The target was a DUF2188 domain-containing protein from Pseudoxanthomonas.

Target sequence: MQRVLFTVTAHERGWQLYEGEHGRFWFDDRAEALHTAAVIAANLHIQHGIRSAVIMDMAGREAVLVSRHG

Starting binder: MARRRRSRLRRILREMTEEERKEVKKEIKKLLKELKKLAKKKKKLSKKQKKDIKAFKSAAEQIVNSPSSNFSISDLALFEAIVDLIKELKKQ

Backbone model:
């Protein structure tokens, strides 16, 4: 039932990947952050049946749903 | 505690001891070294594999260098993904 929300957010010099409210990983570029989020989210769903979503947030200017699993 | 039992991974994470978290971090460190070694070998690497290797190296280093109290469900998912990638690369 509960979905894990992954948010990729622009930082001054890179991109932060959040698991819920907790910043877990930081990356130099957006593509790496989004790819890592996608792999984690897919693994959680495929291997463990855990629903998830990946959101890209442009420092509060725009939030874009990138993918949803389940 | 009336939690559903649909997610074994969440239960595993919740019940992990500090020793178990440290052990998984040590294993991730070993896998990171193995991944780097396999990536340097003369092999054909797909575009996806190259992306995976770059991202997983970065994330794994961050897990290894962070306090075990920060260990999360993402870390376990990444651990599994790295194991799978290594198995895939070894088959080539």
């Amino acid at each position: 039932m509960q979905r894990v929300l992954f948010t990729v957010t622009a930082h001054e010099r890179g991109w932060q990947l959040y698991e819920g409210e907790h910043g877990r990983f930081w990356f130099d570029d957006r593509a790496e952050a989004l790819h890592t989020a996608a792999v984690i989210a897919a693994n959680l769903h495929i291997q463990h049946g855990i629903r998830s979503a990946v959101i890209m947030d442009m420092a509060g200017r725009e939030a874009v749903l990138v993918s949803r699993h389940g | 505690m009336a939690r559903r039992r649909r997610s074994r991974l969440r239960r595993i994470l919740r019940e992990m001891t500090e020793e178990e978290r440290k052990e998984v971090k040590k294993e991730i460190k070993k896998l990171l070294k193995e991944l780097k070694k396999l990536a340097k070998k003369k092999k054909k690497l797909s575009k996806k594999q190259k992306k995976d290797i770059k991202a997983f190296k970065s994330a794994a280093e961050q897990i290894v260098n962070s306090p075990s109290s920060n260990f999360s469900i993402s870390d376990l998912a990444l651990f599994e993904a790295i194991v799978d990638l290594i198995k895939e690369l070894k088959k080539q």

All structures and binding outcomes here were computed, and none was measured.

Candidate 1 carried I73L and A77S, which seemed to leave predicted affinity higher. In the binder's fourth helix, Ala77 had rested against the target's Ile40, Asn43 and Leu44. Ser77 stayed there and added hydrogen bonds to Asn43 and the Ile40 backbone, while Leu73 only grazed the Leu44 that Ile73 had leaned on. The small hydroxyl was the likelier benefit, although neither replacement was tested alone. Both were kept, and this became the working design.

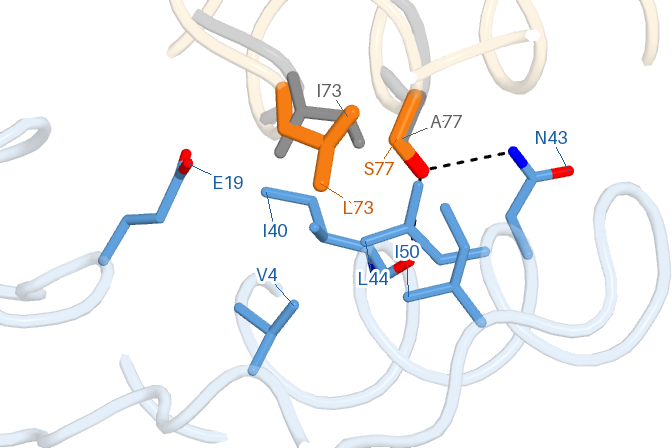
A77S and I73L near the target's Ile40, Asn43, Leu44 and Ile50, with old side chains gray, new ones orange and target residues blue. Each close-up shows one of several predicted models, with close polar atoms joined by dashes; the description keeps to bonds found in a majority of the models.

Candidate 2 modified the binder through R6Q, S69R and A81L, and its predicted affinity rose. Ala81, in the fourth helix, had hardly reached the target's Val39, whereas Leu81 lay against Val39, Ile40 and Asn43, plausibly burying more nonpolar surface. In the binder's loops, Gln6 picked up the target's Met1, and position 69 still had no steady partner. The credit could not be divided, and all three replacements entered the working design.

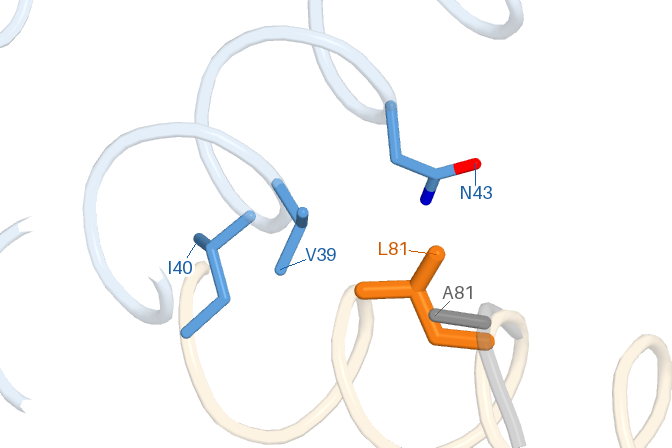
A81L beside the target's Val39, Ile40 and Asn43.

Candidate 3, the L9F and E80N variant, engaged the target less strongly than the working design in the prediction. Phe9, in the first helix, kept leucine's contacts with the target's His48 and Ile50 and added Leu44. The shorter Asn80 still hydrogen-bonded to His48, but lacked glutamate's packing there and its bond to Asn43. That loss of reach may have outweighed the added contact. The pair was dropped.

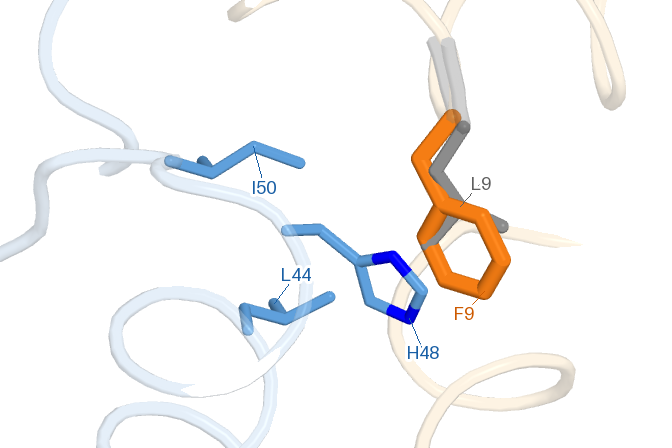
L9F beside the target's Leu44, His48 and Ile50.

With L9N and Q62Y in place, candidate 4 plausibly bound much worse, as modelled, and was set aside. The polar Asn9 lost leucine's hold on the target's His48 and Ile50. In the third helix, Gln62 had hydrogen-bonded to the backbone of the target's Trp26. Tyr62 spread over Arg24, Phe25 and Trp26 without that bond, so broader contact may have been a poor trade for a well-placed amide.

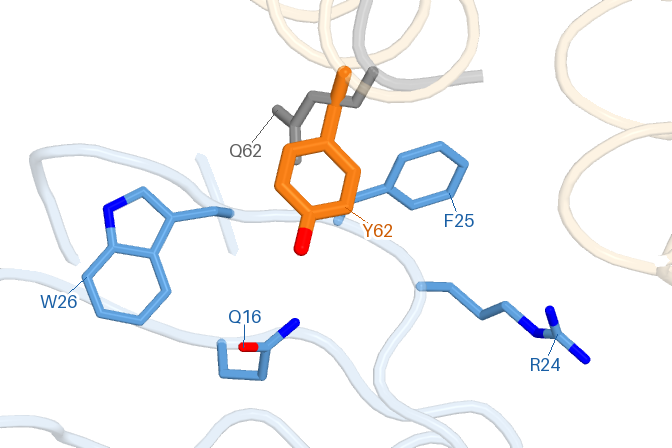
Q62Y with the target's Arg24, Phe25 and Trp26.

Assuming the binder acquired L9F, S74R and D75Y, as in candidate 5, the complex was expected to be far less stable. Arg74 formed a salt bridge with the target's Glu19, but brought its charge close to the target's Arg24, where the compact Ser74 had bonded to Glu19 without such repulsion. Tyr75 gave up aspartate's salt bridge to Arg24 and found no steady partner, and Phe9 only brushed Ile50. Crowding and like charges were plausible causes. None of these replacements was retained.

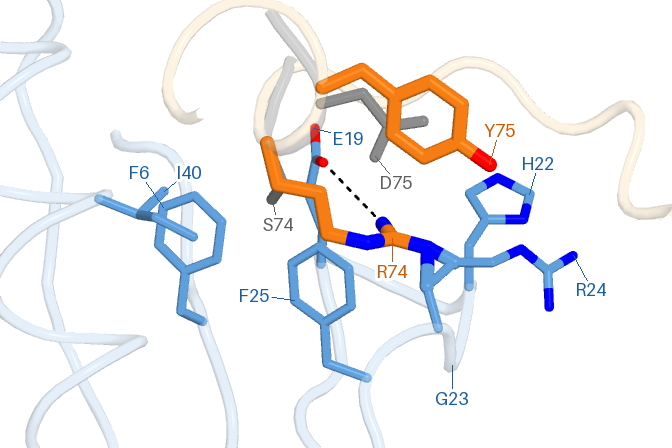
S74R and D75Y around the target's Glu19, Arg24, Phe25 and Ile40.

Candidate 6 set S66D and S72A against the working design, and the two were predicted to bind about equally. Both binder loop serines lost their hydrogen bonds, Ser66 to the target's Arg24 and Ser72 to Glu19. Ala72 rested on Arg24 instead, and the binder's Arg10 gained a salt bridge to Glu19. The serine bonds appeared dispensable or easily compensated. The working design stayed as it was.

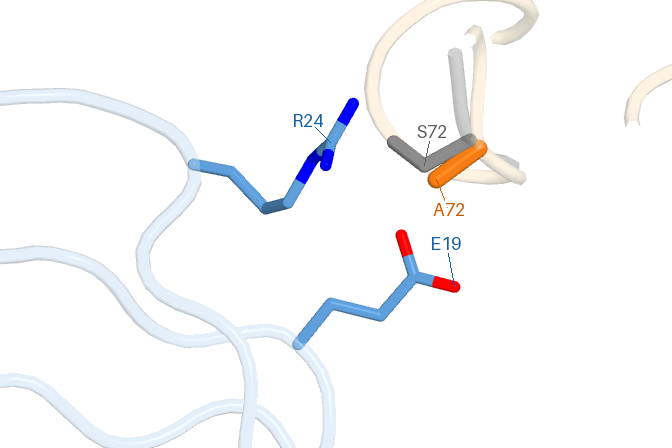
S72A near the target's Glu19 and Arg24.

Candidate 7 carried A59L and Q62N, which seemed to leave predicted affinity lower. In the third helix, Leu59 extended alanine's contact with the target's Phe25 to Phe27. Asn62, a methylene shorter than glutamine, only skimmed Arg24 and Phe25 and missed the Trp26 backbone. Either that lost bond or extra bulk at a close approach could have been responsible. Both replacements were discarded.

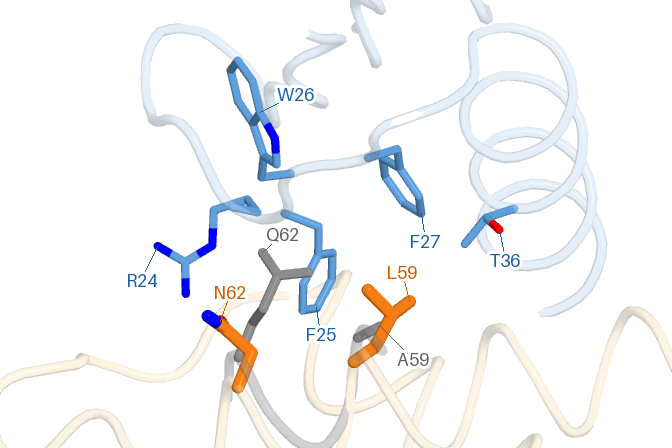
A59L and Q62N facing the target's Arg24, Phe25, Trp26 and Phe27.

Candidate 8 modified the binder through K51L and S72Q, and its predicted affinity held roughly steady. Leu51, in the third helix, preserved lysine's contact with the target's His35 and added Glu32, suggesting that the positive charge was not essential. Gln72 traded serine's hydrogen bond for packing against the target's Glu19 and Arg24. Neither was adopted.

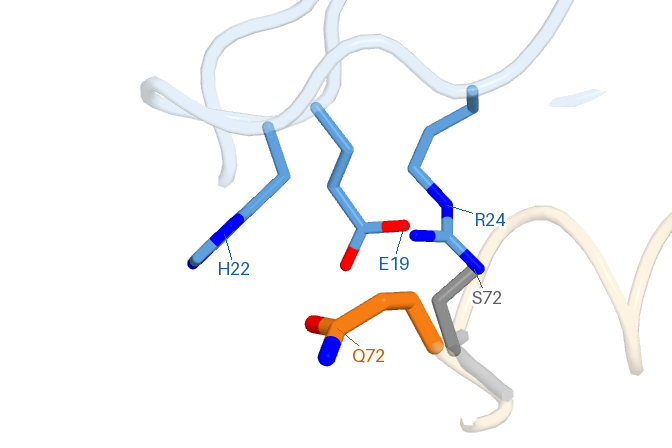
S72Q beside the target's Glu19, His22 and Arg24.

Candidate 9, the L9N, F56W and N70Q variant, was modelled to engage the target less strongly than the working design. Trp56, in the third helix, retained phenylalanine's contact with the target's Val39 and added a hydrogen bond to Thr36. The backbone bond from binder loop position 70 moved from His22 to Arg24, and Asn9 again left His48 and Ile50. The binder also shifted on the target, making the cause hard to locate. The candidate was dropped.

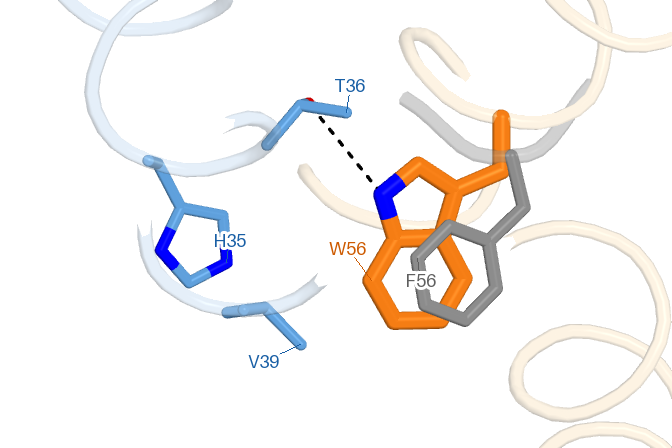
F56W near the target's His35, Thr36 and Val39.

With L73I and D75E in place, candidate 10 plausibly bound about the same, according to the prediction. Ile73 lay against the target's Glu19 and Leu44 instead of Ile50. The longer Glu75 lost the salt bridge to Arg24 and merely grazed Phe25. This suggested that the bridge was not essential, and that Ser77 had mattered more than Leu73 in candidate 1, though compensation remained possible. The working design was unchanged.

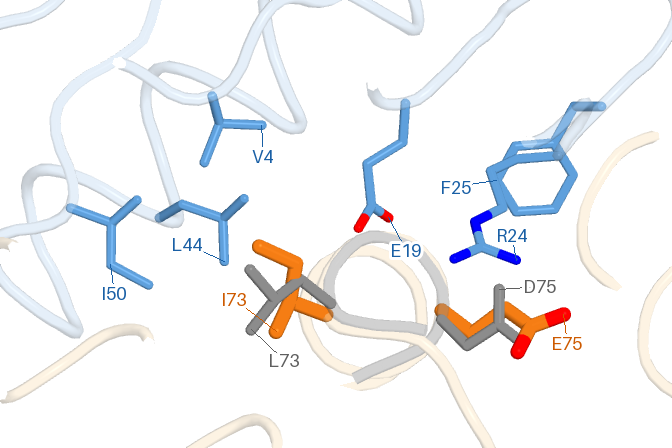
L73I and D75E among the target's Glu19, Arg24, Phe25, Leu44 and Ile50.

Assuming the binder acquired A55M, L73N and S74Y, as in candidate 11, the complex was expected to be much less stable. Met55, in the third helix, pressed on the target's His35 and Thr36, which alanine had only approached. Asn73 exchanged contact with Ile50 for Leu44 and a hydrogen bond to Glu19. Tyr74 touched a broad patch including Phe6, Leu17 and Phe25, but lost serine's bonds to Glu19. As with arginine, a large residue at 74 may have fitted poorly despite its added contacts. All three were discarded.

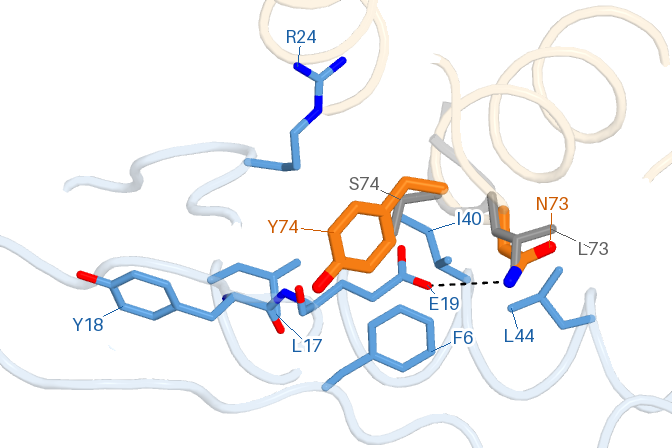
S74Y and L73N near the target's Phe6, Leu17, Glu19, Ile40 and Leu44.

Candidate 12 set A55E and A59D against the working design, and the variant was predicted to bind far more weakly. No reliable placement on the target emerged, so there were no new contacts to read. Ala59 had rested on the target's Phe25, and Ala55 had sat near Phe27 and Glu32. Carboxylates there would probably shed water against aromatic rings and meet a like charge. The alanines were kept.

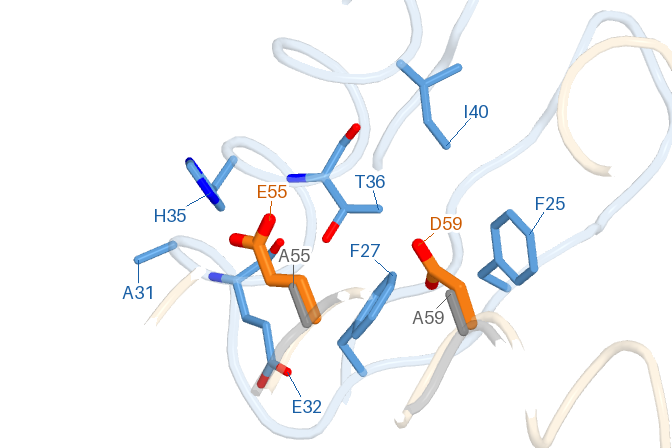
A55E and A59D laid onto the working design's pose, near the target's Phe25, Phe27, Glu32 and Thr36.

Candidate 13 carried K51F, Q62R and S77N, which seemed to leave predicted affinity much lower. Phe51 kept the target's His35 and added Ala31, while Asn77 preserved serine's hydrogen bonds to Asn43 and the Ile40 backbone. Arg62 lay on Phe25 and Trp26 but, like tyrosine and asparagine before it, lacked the backbone bond. The binder's Ser66 and Asn70 also lost contacts, yet these changes did not clearly explain so large a drop. Nothing was carried forward.

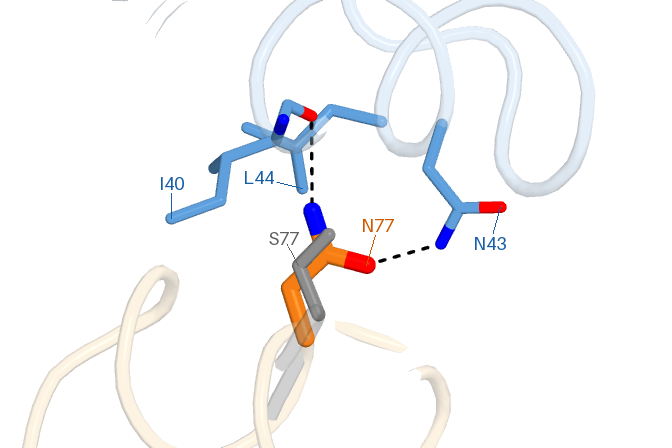
S77N beside the target's Ile40, Asn43 and Leu44.

Candidate 14 modified the binder through R5S and S72D, and its predicted affinity stayed about level. Near the binder's N-terminus, Ser5 hydrogen-bonded to the backbone of the target's His48, whereas arginine had only brushed Met1. Asp72 replaced a hydrogen bond to Glu19 with a like-charge approach, perhaps offset by a new salt bridge from the binder's Arg10 to Glu19. The working design was retained.

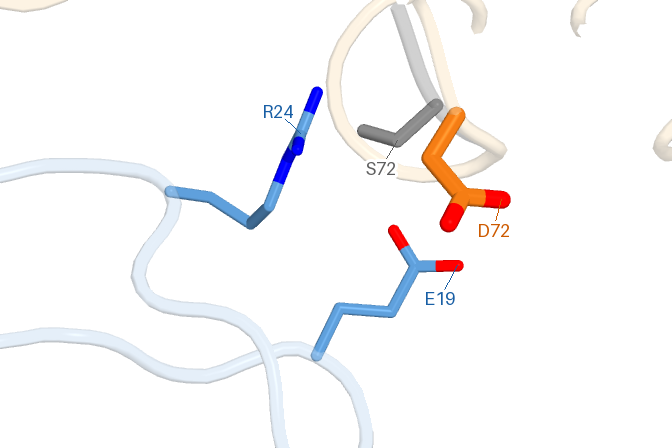
S72D near the target's Glu19 and Arg24.

Candidate 15, the R10P and S77P variant, was computed to engage the target less strongly than the working design. Pro10 still touched the target's Ile50 but lost arginine's bond to the Gln2 backbone. Pro77 lay against Ile40, Asn43 and Leu44 without serine's hydrogen bonds, and the binder's Glu80 lost its bond to Asn43. Proline lacks a backbone NH and may also have strained both helices. The pair was set aside.

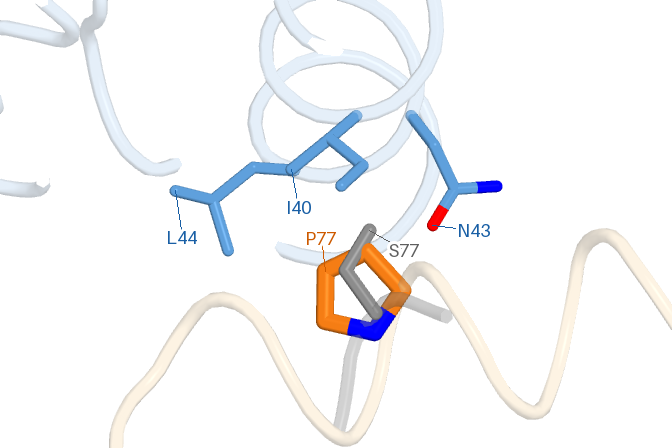
S77P beside the target's Ile40, Asn43 and Leu44.

With K54S, A59Y and S72N in place, candidate 16 plausibly bound worse in the model and was not adopted. Ser54 hydrogen-bonded to the target's Glu32, which lysine had lain against, and Asn72 swapped its predecessor's hydrogen bond for packing on Glu19 and Arg24. Tyr59 reached beyond Phe25 to Ile40, but the binder's Ser58 and Ile63 lost Phe27 and Phe25, respectively. The ring may have propped the third helix away from the target.

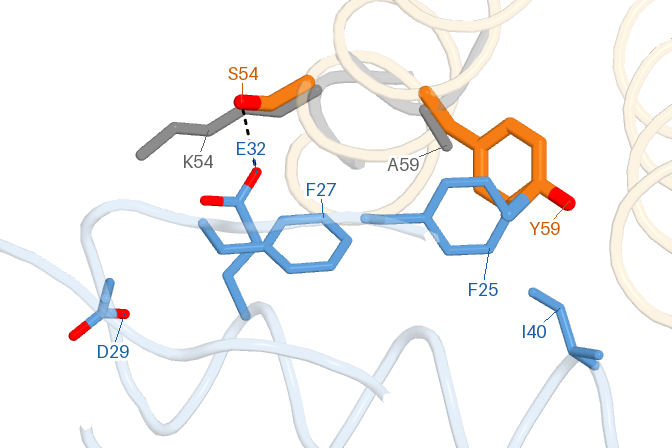
A59Y and K54S near the target's Phe25, Phe27, Glu32 and Ile40.

The best design overall was candidate 2, which carried R6Q, S69R, I73L, A77S and A81L. It was predicted to bind better than the starting binder, with a confidently modelled interface.

Final binder: MARRRQSRLRRILREMTEEERKEVKKEIKKLLKELKKLAKKKKKLSKKQKKDIKAFKSAAEQIVNSPSRNFSLSDLSLFELIVDLIKELKKQ

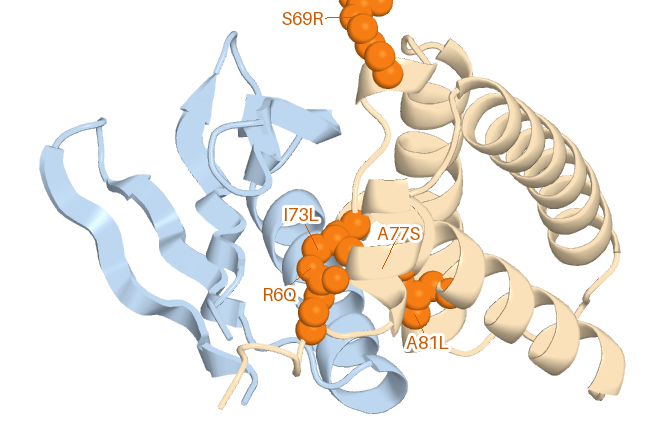
The whole final complex, with the target pale blue, the binder pale orange and side chains that differ from the start as orange spheres.

Because replacements always came in groups, the preferences at single positions remained inferences. Against the target's helix, the predictions favored a nonpolar Leu81 over Val39 and Ile40, a small hydrogen-bonding Ser77 at Ile40 and Asn43, and a Glu80 long enough to reach both Asn43 and His48. The binder's Phe56 covered Val39, and its Asp52 bonded to His35. On the target's strands, they favored a compact Ser74 bonding to Glu19, Gln62 reaching the Trp26 backbone, and small, uncharged residues at binder positions 55 and 59, near Phe25 and Phe27. Leucine was preferred at binder position 9, beside the target's His48 and Ile50.

Binder positions 5, 66 and 72 appeared more permissive, as did leucine at 51, isoleucine at 73 and glutamate at 75. The predictions disfavored designs with bulk at 55, 59 or 74, acids at 55 and 59, prolines in the contacting helices, or a residue at 62 that gave up the backbone bond. Side chains that fitted the available space and kept those hydrogen bonds generally fared better than ones that simply touched more of the target.